Designing a minibinder for a CdiI immunity protein

The target, a CdiI immunity protein domain-containing protein from Methylocystis sp., presents a chemically mixed site, with aliphatic and aromatic side chains interspersed among hydroxyls, amides and charges. A binder has to cover the greasy parts without depriving the polar groups of partners. The candidate is a helical minibinder of 72 residues. Nothing here is measured in a laboratory: structures and outcomes alike are computed.

Target sequence: MPAPKPTPEFKSIVGVFCPYADEVYSSAEEMVDAGWQTLLESQLETAKAYIEELVSGKYSEEELRDVWRASNANVSPFRGAEGSCTEFLEFIRSRYDKFERSWESDE

Starting binder sequence: QEAAAKMIIYKSHQAEKEEDKDFFIRSTAALSFLLSKKFPGLTFETLKKIIRSSGSPLAERIIKELEKLFNN

This is the structural model for those sequences.
Amino acid sequence: MPAPKPTPEFKSIVGVFCPYADEVYSSAEEMVDAGWQTLLESQLETAKAYIEELVSGKYSEEELRDVWRASNANVSPFRGAEGSCTEFLEFIRSRYDKFERSWESDE
Amino acid sequence: QEAAAKMIIYKSHQAEKEEDKDFFIRSTAALSFLLSKKFPGLTFETLKKIIRSSGSPLAERIIKELEKLFNN
Repeated sequence: MPAPKPTPEFKSIVGVFCPYADEVYSSAEEMVDAGWQTLLESQLETAKAYIEELVSGKYSEEELRDVWRASNANVSPFRGAEGSCTEFLEFIRSRYDKFERSWESDE
Repeated sequence: QEAAAKMIIYKSHQAEKEEDKDFFIRSTAALSFLLSKKFPGLTFETLKKIIRSSGSPLAERIIKELEKLFNN
């Protein structure tokens, strides 16, 4: 069954995977954290819930790669046999918990 | 800082392709603001020049949203 189409919130996050970003950010963590920070506070739960649905176990790896290709992402950090779109989406989801902690440590 | 300017230009053009332009106008402004925190030379005046130089029809709308972030 096809995965739900990317939402604007998801597109905003993965939109950081664009040309020149690897010259700006030194790590995938930094890029993903920047992606989360493009959203308003009110948009974060929508993006989180969408990603949780994607990695729920309902969708195949190929269906998730279709979502990535339909999004604003211009590069795929999971291309090739070693990469997993599912795992990278889980990585993106995990940064939601960690980038909020970075905000608290800046207080 | 040159690469950050190129990202902003790229994102300004990407926003014009979206159905929900208002969302991505704000998203592009947010990214520009975040980059100003990473690179001190990206002042509001410099960011305005970069966004205008993109040639995007959304440039002035993006700048208006960016101004709100710098003023808040």

The binder faces the target mainly with its first two helices. Each variant is built on, and compared with, the current lead, meaning the best design up to that point.

1. What happens with histidine in place of Tyr10 and leucine in place of Lys11, both in the binder's first helix? Tyr10 lies against target Cys18, Pro19 and Asn74 and hydrogen-bonds to Asn74, while binder Lys11 only grazes target Gly15 and Asn72. Prediction: The variant ranks higher and becomes the current lead. His10 keeps the Cys18 contact and the hydrogen bond but leaves Pro19, and Leu11 just brushes Gly15. A compact polar ring may suit this spot, or leucine may steady the helix, but neither mutation can be credited separately.

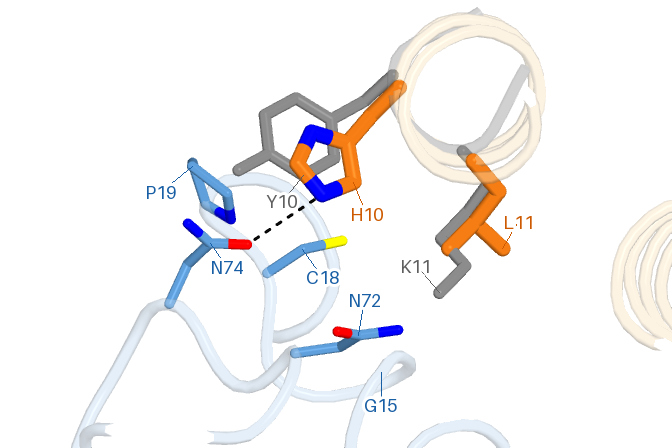
Histidine in place of Tyr10 and leucine in place of Lys11, with old side chains in gray, new ones in orange, and target Gly15, Cys18, Pro19, Asn72 and Asn74 in blue. Throughout, dashed lines are the polar contacts of just the one model drawn; the discussion ignores those that don't recur across predictions.

2. Binder Leu31, in the second helix, rests on target Thr38. How does methionine in place of Leu31 fare? Prediction: The ranking is about the same, so the current lead stands. Met31 keeps Thr38 and reaches target Tyr25, and binder Leu34 picks up target Ala34. Methionine's flexibility may cost as much as its reach gains.

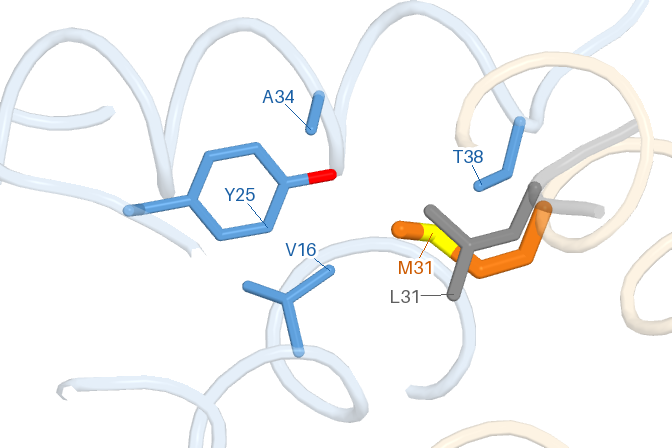
Methionine in place of Leu31, with target Val16, Tyr25, Ala34 and Thr38.

3. Binder Lys49, in the third helix, has no lasting contact with the target. What follows from glutamate in place of Lys49? Prediction: The mutation is computed to be neutral and is not kept. Glu49 also stays clear of the target, which probably explains why reversing the charge matters so little.

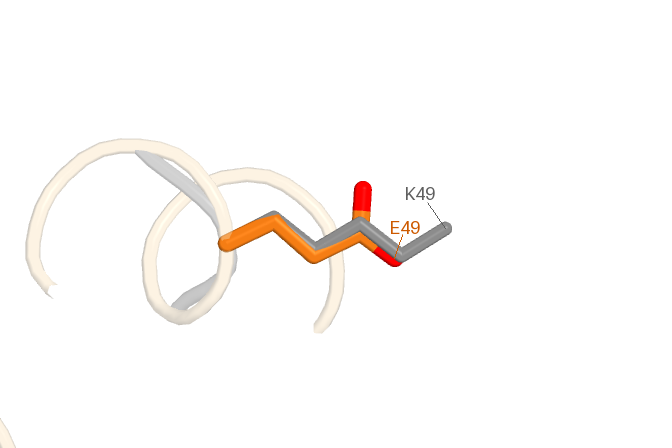
Glutamate in place of Lys49, with no target residue near enough to draw.

4. What is the effect of arginine in place of Gln14 together with asparagine in place of Arg26? Gln14, in the binder's first helix, touches target Asn72, and Arg26, in the second, lies against target Leu40. Prediction: The variant is predicted to bind more weakly and is dropped. Arg14 keeps Asn72 and hydrogen-bonds to the backbone of target Lys11, and binder His10 regains target Pro19, but Asn26 has no steady partner. Asparagine may be too short to cover Leu40 as arginine's long stem does, or a positive charge near target Lys11 may be unwelcome. Either mutation could be responsible.

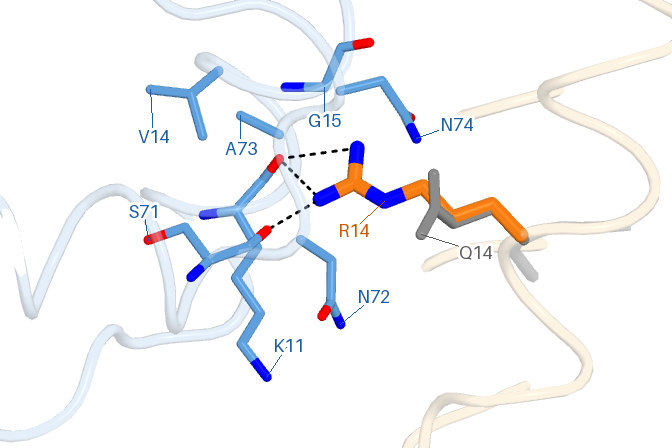
Arginine in place of Gln14, with target Lys11, Val14, Gly15, Ser71, Asn72, Ala73 and Asn74.

5. Binder Leu11 only skims target Gly15. What does methionine in place of Leu11 do? Prediction: The variant ranks level with the current lead, which stays. Met11 settles against Gly15, binder Leu34 meets target Ala34, and binder Asn72 hydrogen-bonds to target Asp106. These additions may be too peripheral to count for much.

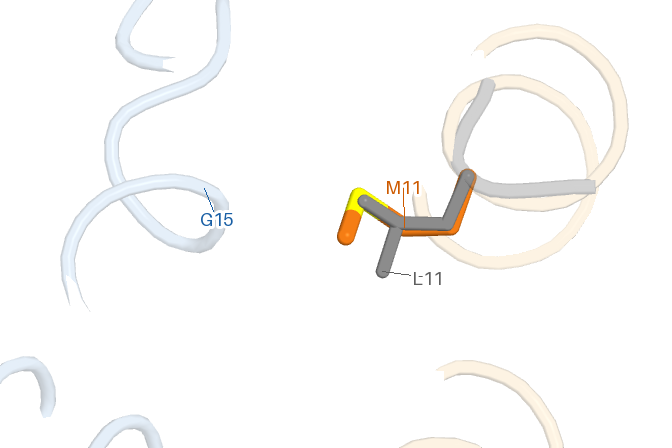
Methionine in place of Leu11, with target Gly15.

6. How does the binder respond to valine in place of Leu11 plus aspartate in place of Ala30? Leu11 grazes target Gly15, and Ala30, in the second helix, sits against target Thr38. Prediction: The pair is computed to be unfavorable, and neither mutation is carried forward. Val11 still grazes Gly15 and Asp30 still meets Thr38, so the contacts alone do not explain the drop. A carboxylate pressed against the target may lose water without gaining a partner, and both new residues are poorer helix formers than the old. Their effects cannot be separated here.

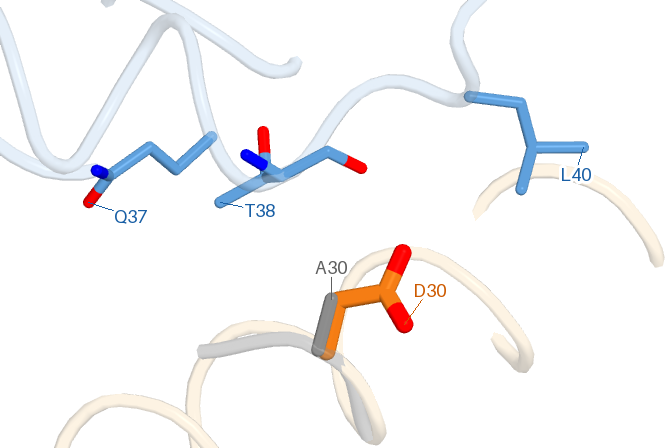
Aspartate in place of Ala30, with target Gln37, Thr38 and Leu40.

7. Binder Lys37, in the second helix, makes glancing contact with target Glu107. What comes of tyrosine in place of Lys37? Prediction: The ranking hardly moves, and lysine is retained. Tyr37 lies on target Ser102 and Trp103. An aromatic ring is a natural neighbor for tryptophan, but this loop may be too mobile to reward it.

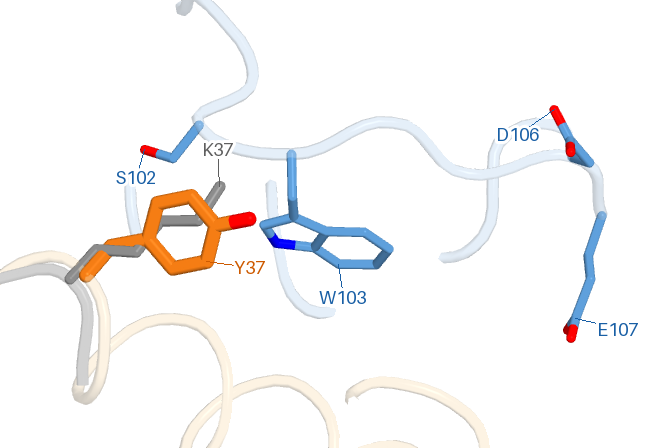
Tyrosine in place of Lys37, with target Ser102, Trp103, Asp106 and Glu107.

8. Binder Ser12, in the first helix, makes no steady contact with the target. What is expected of valine in place of Ser12? Prediction: This variant is predicted to bind more tightly and takes over as the current lead. Val12 does not reach the target either, but binder Met7 exchanges target Tyr20 for Val16, and binder His10 regains target Pro19. The effect seems indirect, perhaps from a nonpolar side chain improving the binder's internal packing and adjusting how the helix sits.

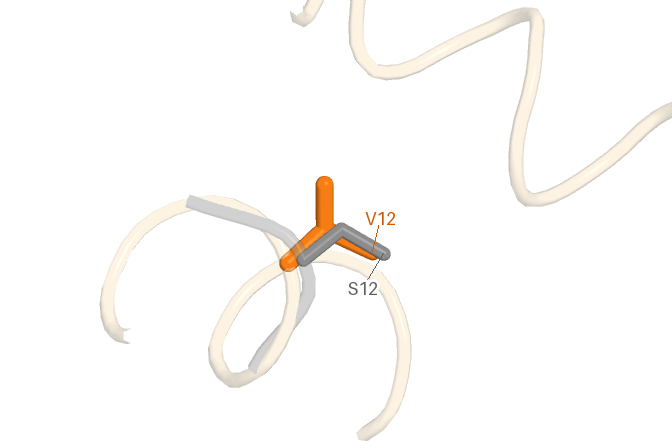
Valine in place of Ser12, with no target residue within drawing range.

9. Binder Thr28, in the second helix, has no regular partner on the target. How does valine in place of Thr28 compare? Prediction: It is computed to make no real difference and is set aside. Val28 likewise stays off the target, and exchanging a hydroxyl for a methyl group probably preserves the local shape.

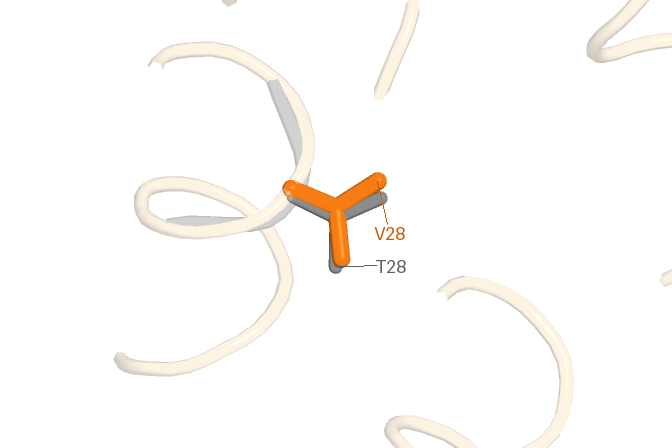
Valine in place of Thr28, with no target residue close enough to show.

10. With Val12 now in the binder, what does methionine in place of Leu31 do? The leucine still rests on target Thr38. Prediction: The two designs rank about equally, and leucine stays. Met31 again spans target Tyr25 and Thr38, suggesting that either nonpolar side chain is adequate here.

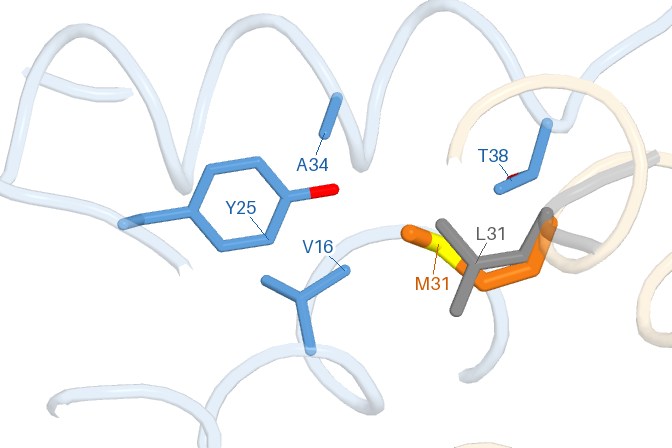
Methionine in place of Leu31, alongside target Val16, Tyr25, Ala34 and Thr38.

11. What results from proline in place of Asp22, in the binder's second helix, with glutamate in place of Lys64, in its fourth? Neither original residue holds a contact with the target. Prediction: The ranking is essentially unchanged, and the pair is not adopted. Both replacements remain off the interface. Proline often breaks helices, but position 22 is near the start of one, where it is usually tolerated.

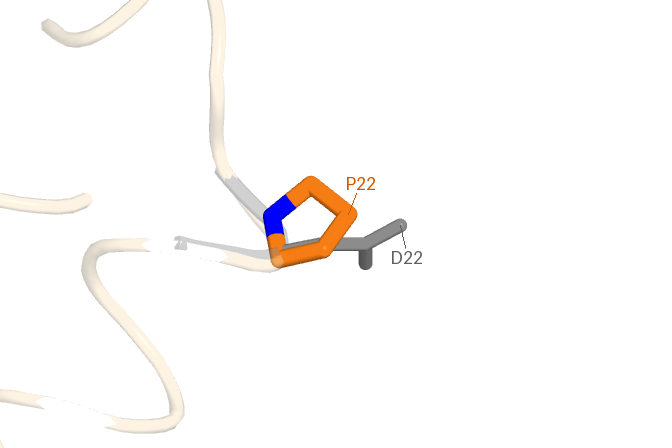
Proline in place of Asp22, with no target residue near enough to appear.

12. Gln1, at the binder's amino terminus, forms no lasting contact with the target. What happens with serine in place of Gln1? Prediction: The mutation is computed to be favorable, and the variant becomes the current lead. Ser1 has no steady target partner either, so contacts do not account for the gain. Serine can cap the start of a helix, which is one possible reason.

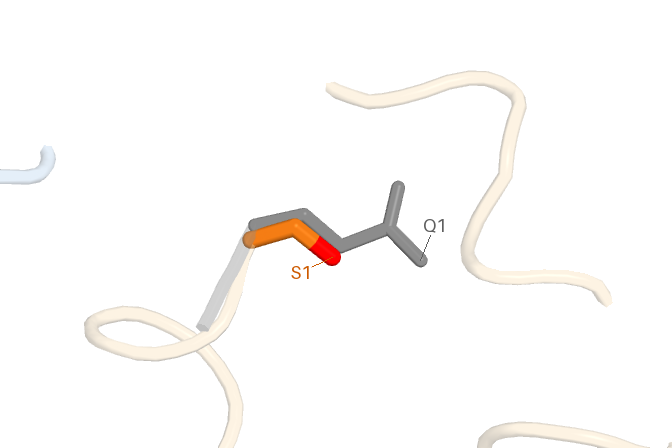
Serine in place of Gln1, with no target residue in range.

13. Binder Leu69, in the fourth helix, does not consistently touch the target. What is the effect of glutamine in place of Leu69? Prediction: The variant ranks alongside the current lead without replacing it. Gln69 finds no steady partner, and this position near the chain's end apparently accepts a polar side chain.

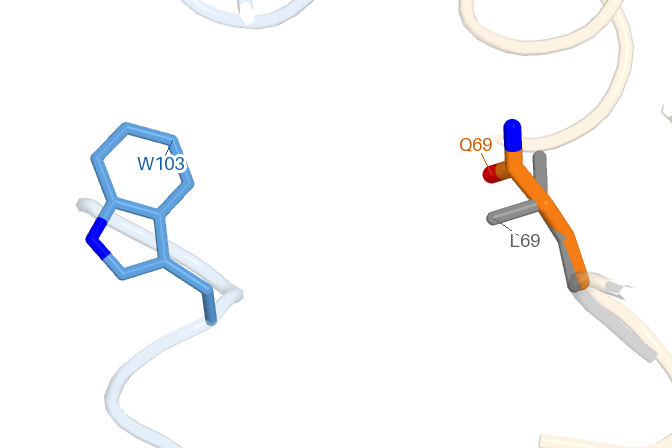
Glutamine in place of Leu69, with target Trp103.

14. Binder Met7, in the first helix, nestles among target Val16, Cys18, Ala21, Val24 and Tyr25. How does leucine in place of Met7 fare? Prediction: The outcome is about even, and methionine remains. Of those partners Leu7 keeps only Val24, while binder His10 gains target Tyr20. Leucine may still shield enough of this greasy patch, a reminder that lost contacts need not lower the ranking.

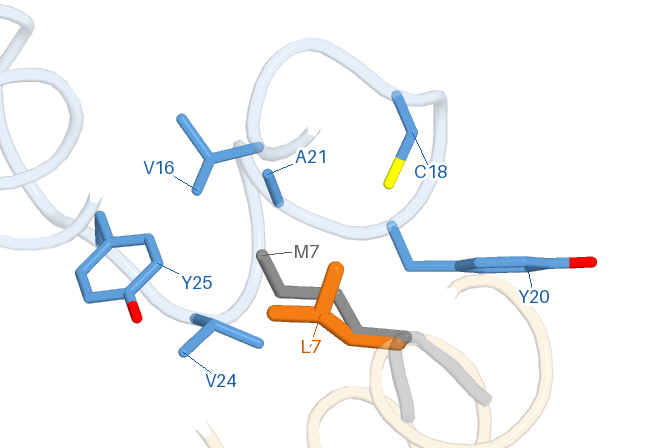
Leucine in place of Met7, with target Val16, Cys18, Tyr20, Ala21, Val24 and Tyr25.

15. Binder Ser32, in the second helix, lacks a steady target contact. What follows from alanine in place of Ser32? Prediction: The mutation is computed to be neutral and is left out. Ala32 stays off the target too, and its stronger helix preference seems to add little.

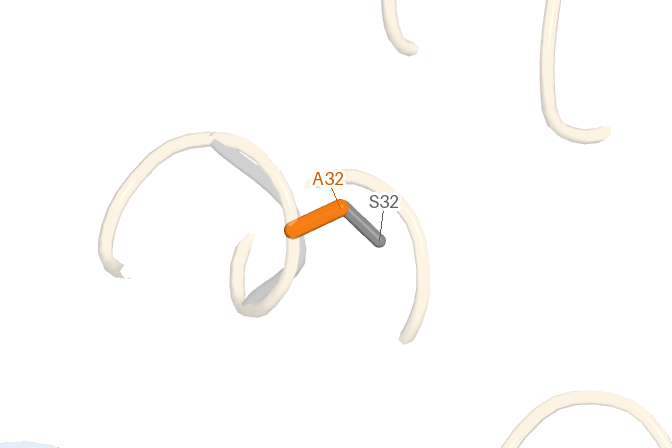
Alanine in place of Ser32, with no target residue close enough to draw.

16. Binder Leu11 lightly touches target Gly15. What does asparagine in place of Leu11 do? Prediction: The ranking holds steady, and leucine is kept. Asn11 brushes target Gly15 and Cys18. Since leucine, methionine and asparagine perform alike, this position probably does not depend on a hydrophobic contact.

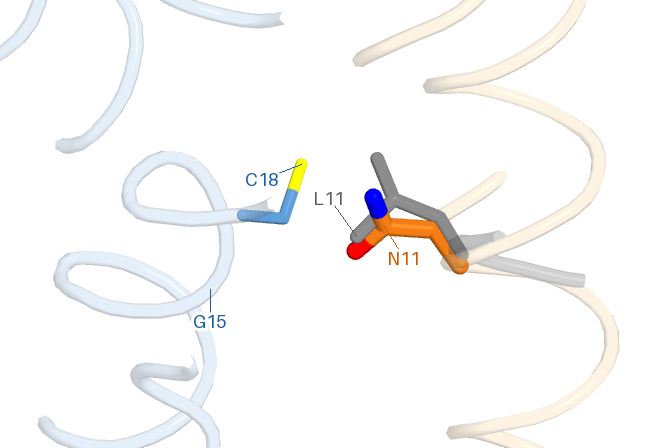
Asparagine in place of Leu11, with target Gly15 and Cys18.

The best design overall is variant 12, which carries Ser1, His10, Leu11 and Val12. It ranks far higher than the starting binder, and its interface is predicted with confidence.

Final binder sequence: SEAAAKMIIHLVHQAEKEEDKDFFIRSTAALSFLLSKKFPGLTFETLKKIIRSSGSPLAERIIKELEKLFNN

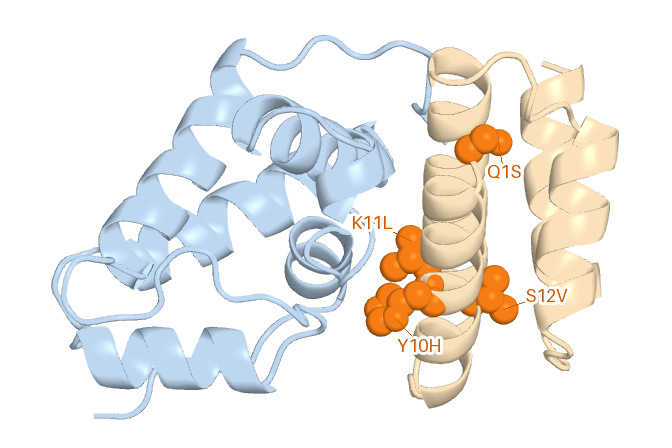
The whole final complex, with the target pale blue, the binder pale orange, and side chains that differ from the start as orange spheres.

What does this target want from a binder? The predictions favor nonpolar cover with well-placed polar partners. In the binder's first helix, position 7 takes methionine or leucine against the patch around target Val24, and His10 offers a ring to target Cys18 and a hydrogen bond to target Asn74. In the second helix, small Ala30 and either leucine or methionine at position 31 cover target Thr38, while the long side chain of Arg26 reaches target Leu40.

Other modelled contacts are never mutated, so their individual importance is untested. Binder Phe23 and Phe24 lay aromatic rings around target Pro8 and Ser12, and binder Phe33 and Leu34 meet target Trp103. Binder Ser27 hydrogen-bonds to target Ser12, and salt bridges join binder Glu18 to target Lys11 and binder Lys38 to target Glu30.

Away from the interface, the predictions favor serine at binder position 1 and valine at 12, whereas extra contacts from Met11, Met31 or Tyr37 bring no computed gain. They disfavor Arg14 combined with Asn26, and Val11 combined with Asp30, so the cautious course is to keep the binder's Gln14, Arg26 and Leu11 and to avoid a negative charge against target Thr38.